The binder covers a patch of loops and neighboring strands on a gamma carbonic anhydrase family protein from Desulfitibacter. Acidic and polar side chains lie there alongside leucine, valine and proline.

Target sequence: MINEFRQSKPDLDHESYIAETGVAIGRVKLGFGSSIWYNAVVRGDINYITIGDHSNVQDNAVLHVGMKHPVEVGDYTSIAHGAVLHGCTIGNYCLVGMNAVVLNGALVGDNCMIGAGTVITQNMVIPVNSLVVGTPGKVVREIKPEELKEIHVFARRYEYLWRKYYSK

Starting nanobody: QVQLVESGGGLVQAGGSLRLSCAASGSTFGIKAMGWYRQAPGKQRELVAAITSEGAINYADSVKGRFTLSRDNAKNTVYLQMNSLKPEDTAVYYCNVWKTTQYWGQGTQVTVSS

Computed backbone of the complex, before any changes:
């Protein structure tokens, strides 16, 4: 479902994918090779949402904004199942784990892995190359080279899947 | 597009103090956070302190109570007051500005001798 909000309509790249039950509303930009999956909600009504190239918003994930807090997601970044991003910034080559929560004003640098179920609290700044776990989230170490490879593989795998099996 | 000018590094004895300064200029509209990272020889760059546009301050656990980050919004400048310095604080300190991407200063050396 792709809906306007107050004369703003989602700008989905010609080579992008939205699943039948995926939702994009209002000020949403979805880049080249990126995807929105089943029951994911990307609602840029009272502020904007940008999602870069080769990124994915997986099943049941929710992206929403605040009046002072847009959402920005970089390139090659995976927002895994059931994750909730509210008014935050996620860099390039990130994996936001299943059911993770990222709150208003939080800034996640490039090459970060946010563990499943992690809560990134308001205005928290996560430096580049971090592994973050827990509630509240804490940087527990630097990401390893093999973990960065995993992030790249996840993003490429989701793009391959929709291009080959799901796109119209 | 954002230029960063760092100052205030140097050599100091353990227990001493230094004050770092970083001024941002150029396209400074929309800055989301400013702060300091450091990198010791053989280690990865780590966050020291950052202040968000809303005024929230994030400190590394290793510097809490010893370092104080402050900001002059009119000058787009952040200051890192470093007290009770230890040899393990020895590193190159980088100014960092977060906008749509991150901008980095050239780094200033801080050396704490015992």
């Amino acid at each position: 479902m792709i809906n306007e909000f107050r004369q703003s309509k989602p700008d989905l790249d010609h080579e992008s994918y939205i699943a039948e039950t995926g939702v994009a509303i209002g000020r949403v930009k979805l880049g080249f090779g990126s995807s929105i999956w089943y029951n994911a909600v990307v609602r840029g009504d009272i502020n904007y949402i940008t999602i870069g190239d080769h990124s994915n918003v997986q099943d049941n994930a929710v992206l929403h904004v605040g009046m002072k807090h847009p959402v920005e997601v970089g390139d090659y970044t995976s927002i895994a199942h059931g994750a909730v991003l509210h008014g935050c910034t996620i860099g390039n080559y990130c994996l936001v784990g299943m059911n993770a929560v990222v709150l208003n004003g939080a800034l996640v640098g490039d090459n970060c892995m946010i563990g499943a179920g992690t809560v990134i609290t308001q205005n928290m700044v996560i430096p580049v190359n971090s592994l973050v776990v827990g509630t509240p989230g804490k940087v527990v170490r630097e990401i390893k080279p093999e973990e960065l490879k995993e992030i790249h593989v996840f993003a490429r795998r989701y793009e391959y899947l929709w291009r080959k099996y799901y796109s119209k | 597009q954002v230029q960063l000018v760092e100052s205030g590094g140097g050599l100091v004895q353990a227990g001493g103090s230094l004050r770092l300064s970083c001024a941002a200029s150029g396209s400074t509209f929309g800055i989301k956070a400013m702060g300091w990272y450091r990198q010791a020889p053989g280690k990865q760059r780590e966050l020291v302190a950052a202040i968000t546009s809303e005024g929230a301050i994030n400190y590394a656990d290793s510097v809490k109570g010893r370092f104080t980050l402050s900001r002059d919004n009119a000058k787009n400048t952040v200051y890192l007051q470093m007290n009770s310095l230890k040899p393990e604080d020895t590193a190159v300190y980088y100014c960092n500005v977060w906008k749509t991407t991150q901008y980095w200063g050239q780094g200033t050396q801080v050396t704490v001798s015992s």

Numbering runs sequentially along each chain, not by an antibody scheme. Every structure and outcome here is computed rather than measured, so each statement about binding is a prediction.

At the start, the nanobody's CDR1 forms a salt bridge from Lys32 to the target's Glu72. CDR2 lies along the target's Asn123 and Val125, Trp98 of CDR3 covers the target's Leu107 to Gly109, and the framework reaches the target's Pro127 and Glu142. Each step mutates the nanobody and is compared with the working design, the best so far.

## Step 1: Position 56

Problem: What does Ala56→Leu in CDR2 do to predicted affinity?

Solution: It falls sharply. Alanine rests against the target's Asn123, whereas the leucine variant yields no reliable binding pose. A branched aliphatic group may fit poorly beside this polar amide. Alanine stays.

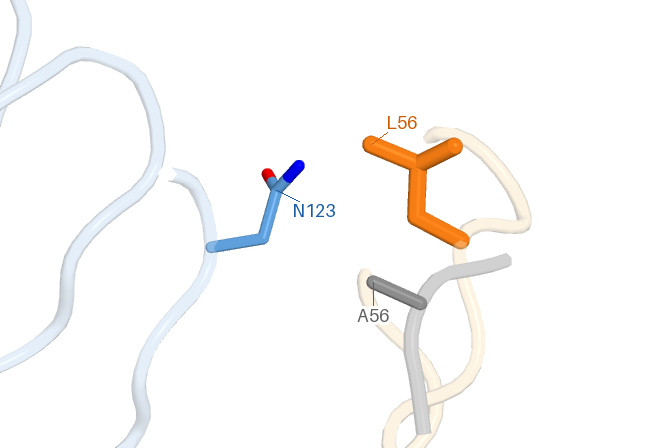
Ala56→Leu beside Asn123, with the old side chain gray, the new one orange and target residues blue. The close-ups each come from a single predicted structure, whose polar contacts are dashed; the text counts only contacts that most of the models share.

## Step 2: Position 58

Problem: How does Asn58→Tyr, also in CDR2, compare?

Solution: It scores far above the start and becomes the working design. Asparagine hydrogen-bonds to the target backbone at Asn123 and Val125 and touches Met124, yet tyrosine makes no lasting contact.

Elsewhere, the binder's Tyr37 gains contact with the target's Val128, including a backbone hydrogen bond, and its Thr100 bonds to the target's Glu72. The binder's Lys32 and Trp98 let go of the target's Thr89, and its Ala56 leaves Asn123. The benefit probably comes from the whole nanobody settling differently.

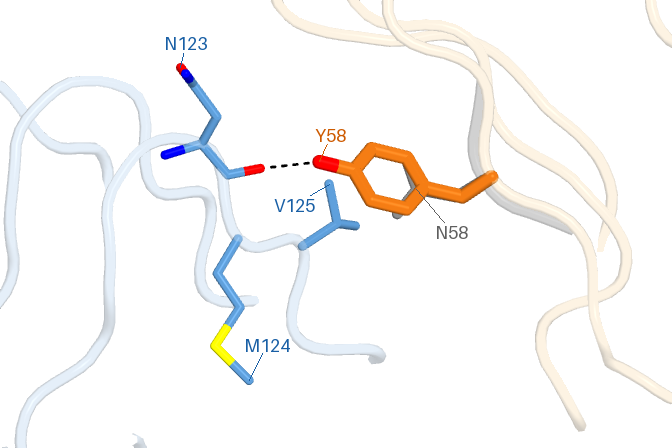
Asn58→Tyr near the target's Asn123, Met124 and Val125, with the old binder laid onto the new pose.

## Step 3: Position 100

Problem: How does the calculation treat Thr100→Phe in CDR3?

Solution: It strongly disfavors the mutation. Threonine hydrogen-bonds to the target's Glu72 and nestles against it and Val73. Phenylalanine brings bulk without a hydroxyl, and no dependable complex emerges. Threonine is kept.

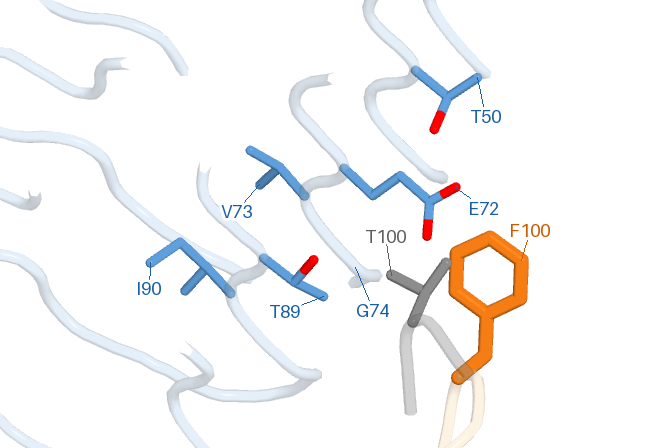
Thr100→Phe with the target's Glu72, Val73, Thr89 and Ile90.

## Step 4: Position 100

Problem: What about Thr100→Ile?

Solution: This scores far below the working design. Isoleucine branches like threonine but only grazes the target's Glu72, and the binder's Gln102 loses its hold on the target's Gly109 and Asp110. Similar shape apparently cannot replace the hydroxyl, so threonine remains.

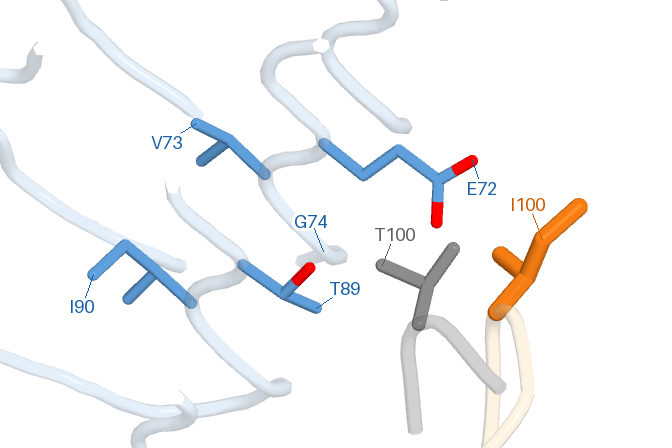
Thr100→Ile beside the target's Glu72, Val73 and Thr89.

## Step 5: Position 99

Problem: What follows from reversing a CDR3 charge with Lys99→Glu?

Solution: Predicted affinity drops steeply. Lysine only brushes the target's Glu72 and Thr89, yet the glutamate variant cannot be placed with confidence. Repulsion from Glu72 is plausible, since charges act beyond direct contact. Lysine stays.

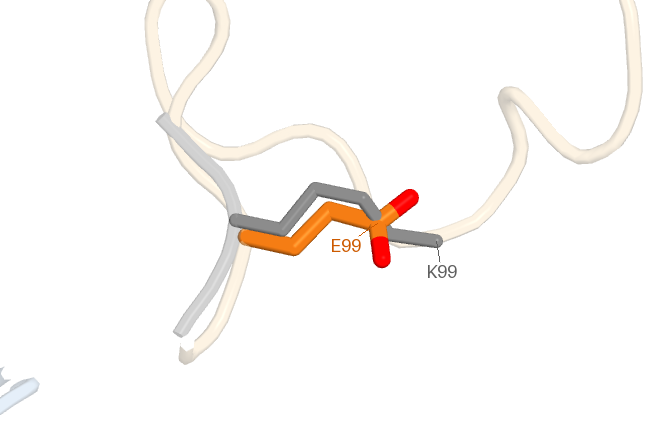
Lys99→Glu, with no target residue close enough to be drawn.

## Step 6: Position 100

Problem: Where does Thr100→Gly land?

Solution: It scores far below the working design, with no trustworthy pose. Glycine offers no side chain to the target's Glu72 or Val73 and may loosen the loop. Large, branched and minimal replacements all lack the hydroxyl, suggesting why threonine holds its place.

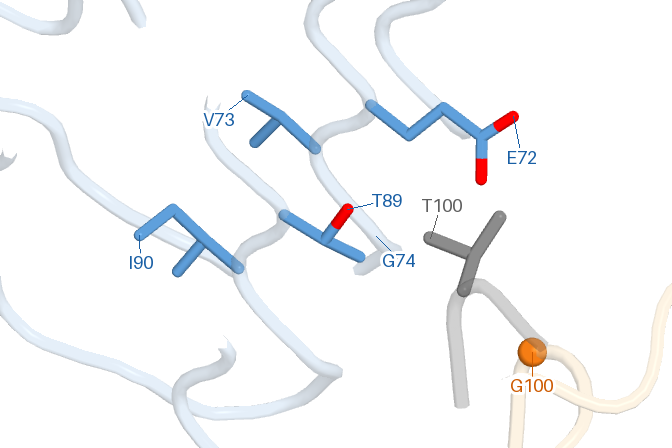
Thr100→Gly near the target's Glu72, Val73 and Gly74.

## Step 7: Position 56

Problem: How does Ala56→Tyr fare?

Solution: Predicted affinity rises, and the mutation joins the working design. Alanine has had no stable contact since step 2. Tyrosine reaches the target's Asn123, lying against it and hydrogen-bonding to it, while the binder's Glu54 gains close contact with the target's His69. A flat ring may suit the amide better than leucine does, although leucine was tested before position 58 changed.

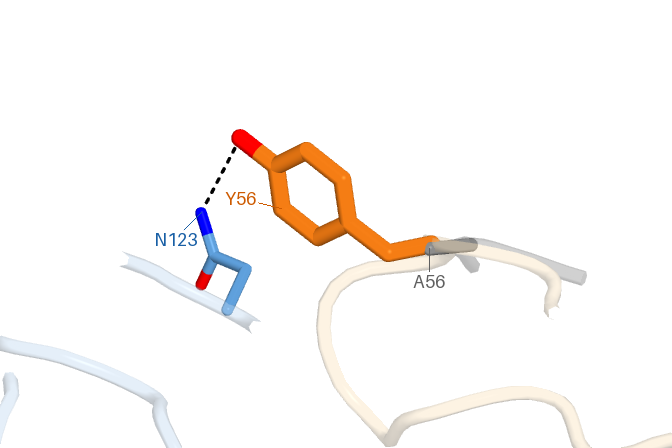
Ala56→Tyr beside the target's Asn123.

## Step 8: Position 54

Problem: What is the effect of Glu54→Ile in CDR2?

Solution: The calculation heavily disfavors it. Glutamate leans on the target's His69 and hydrogen-bonds to it. Isoleucine cannot make that bond, which may explain why the variant's placement becomes uncertain. Glutamate is retained.

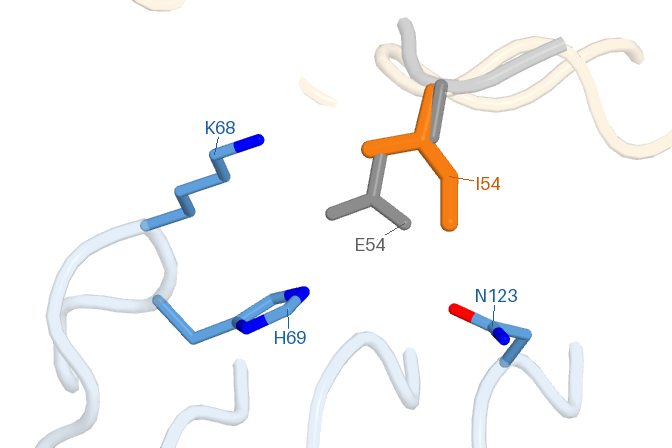
Glu54→Ile near the target's Lys68, His69 and Asn123, with the variant laid onto the earlier design's pose.

## Step 9: Position 56

Problem: What happens with Tyr56→Phe?

Solution: It scores about level with the working design, which keeps tyrosine. Phenylalanine loses the hydrogen bond to the target's Asn123 but still lies against it, so the ring seems to matter more than the hydroxyl. Meanwhile, the binder's Trp98 and Gln102 slip off the target's Val108 and Gly109, and Gln102 now bonds to the target's Asp110 through its own backbone.

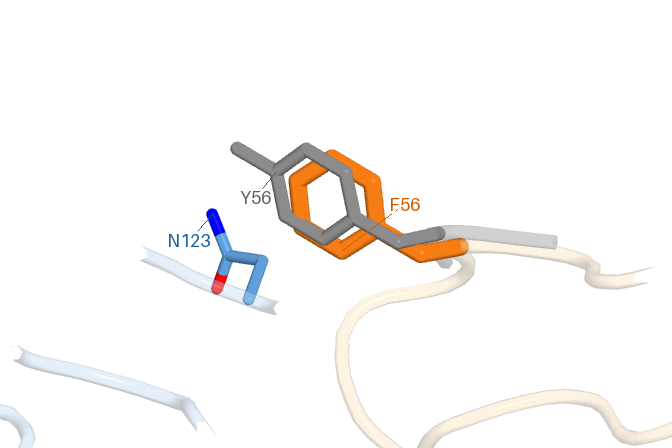
Tyr56→Phe next to the target's Asn123.

## Step 10: Position 102

Problem: Which way does Gln102→Leu in CDR3 move predicted affinity?

Solution: It falls a long way, so glutamine stays. Glutamine contacts the target's Gly109 and Val128 and hydrogen-bonds to the Asp110 backbone, whereas leucine merely rests on Asp110. The binder's Thr100 and Gln44 also lose their bonds to the target's Glu72 and Glu142. New contacts with the target's Thr89 and Val125 apparently do not offset these polar losses.

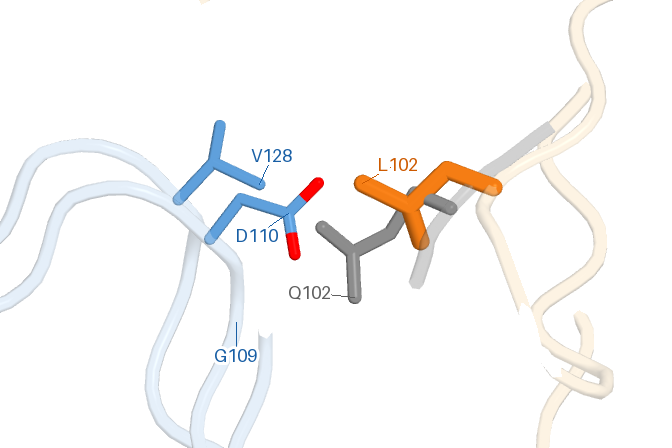
Gln102→Leu with the target's Gly109, Asp110 and Val128.

## Step 11: Position 33

Problem: How does Ala33→Ile in CDR1 score?

Solution: It scores far below the working design. Alanine makes only glancing contact with the target's Leu107, and isoleucine leaves the complex without a convincing arrangement. Crowding is possible, but the contacts do not settle the cause. Alanine remains.

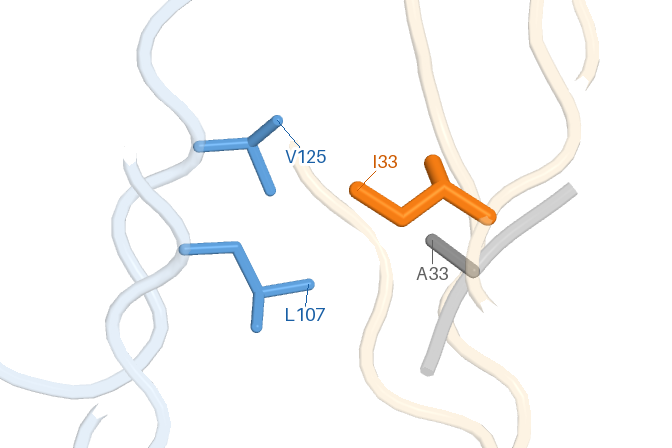
Ala33→Ile near the target's Leu107 and Val125.

## Step 12: Position 101

Problem: What does the calculation make of Thr101→Arg in CDR3?

Solution: The mutation is strongly disfavored and is dropped. Threonine hydrogen-bonds to the target's Asn92 and Asp110. Arginine could in principle pair with the aspartate, but finds no steady partner, perhaps because it is too long. The binder's Thr100 also loses the target's Glu72, and its Trp98 trades the target's Val125 for Thr89.

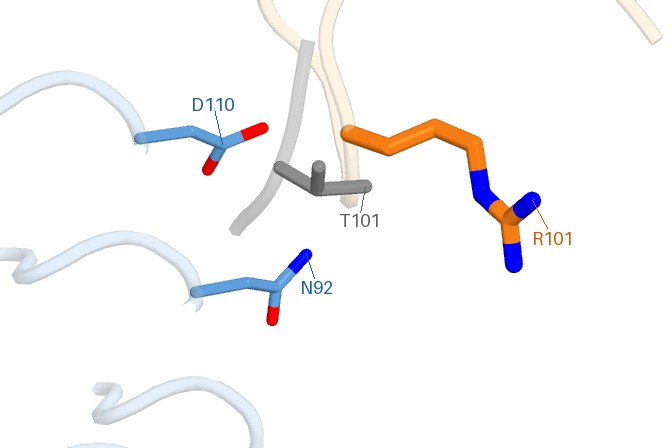
Thr101→Arg beside the target's Asn92 and Asp110.

## Step 13: Position 98

Problem: How does Trp98→Gln in CDR3 compare?

Solution: It scores above the working design and is carried forward. Tryptophan spreads over the target's Leu107, Val108, Gly109 and Val125. Glutamine exchanges that coverage for a hydrogen bond to the Val108 backbone. The binder's Thr52 now meets the target's Leu107, while its Gln102 leaves Gly109 and bonds to Asp110 through its own backbone. Satisfying the target's main chain may be worth more here than a large ring.

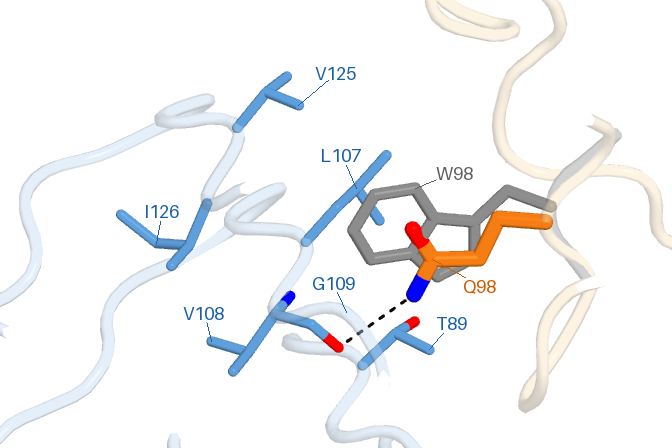
Trp98→Gln with the target's Leu107, Val108, Gly109 and Val125.

## Step 14: Position 52

Problem: What does Thr52→Tyr in CDR2 bring?

Solution: Predicted affinity plunges. Threonine sits against the target's Leu107, and with tyrosine no credible binding mode appears. The ring is probably too large for this space, and threonine is kept.

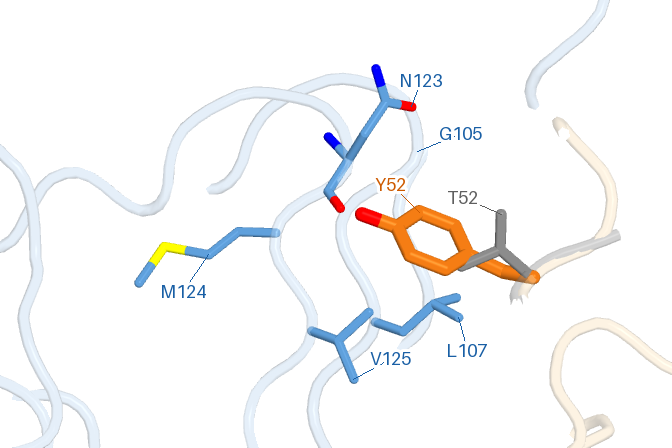
Thr52→Tyr near the target's Leu107, Asn123 and Val125, with the variant laid onto the earlier design's pose.

## Step 15: Position 98

Problem: How does Gln98→Ser fare?

Solution: It scores below the working design, so glutamine stays. Serine loses the bond to the target's Val108 backbone and forms no persistent contact, while the binder's Thr52 parts from the target's Leu107. This position seems to need reach as well as polarity.

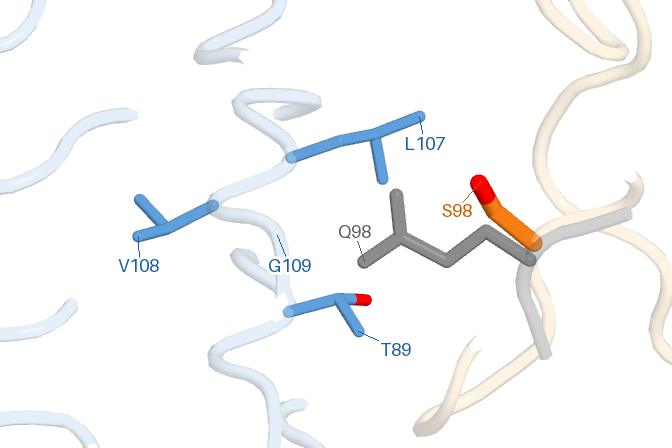
Gln98→Ser near the target's Thr89, Leu107 and Val108.

## What this target wants

The best design carries Ala56→Tyr + Asn58→Tyr + Trp98→Gln. It scores far above the start, and its interface is predicted with confidence.

Final nanobody: QVQLVESGGGLVQAGGSLRLSCAASGSTFGIKAMGWYRQAPGKQRELVAAITSEGYIYYADSVKGRFTLSRDNAKNTVYLQMNSLKPEDTAVYYCNVQKTTQYWGQGTQVTVSS

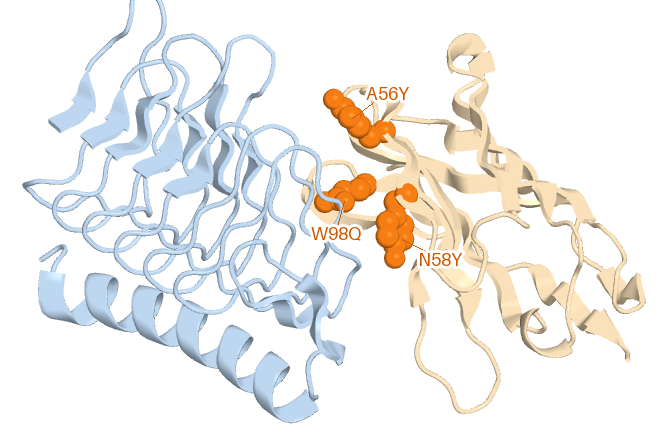
The final complex, with the target pale blue, the binder pale orange and the side chains that differ from the start as orange spheres.

The predictions favor a polar CDR3 with well-matched side-chain lengths. The binder's Gln98 reaches the target's Val108 backbone, Thr100 bonds to Glu72, Thr101 to Asn92 and Asp110, and Gln102 contacts Asp110 and Val128. In CDR2, they favor glutamate at 54 for the target's His69, an aromatic ring at 56 against its Asn123, and tyrosine at 58, whose benefit appears indirect.

Other support comes from positions never mutated here. The binder's Lys32 pairs with the target's Glu72 and its Gln44 with Glu142, while its Tyr37, Leu47 and Trp104 together cover the target's Pro127 and Val128.

The predictions argue against bulk at binder positions 33 and 52, glutamate at 99, arginine at 101, shortening Gln98 to serine, and nonpolar replacements at 54, 100 and 102.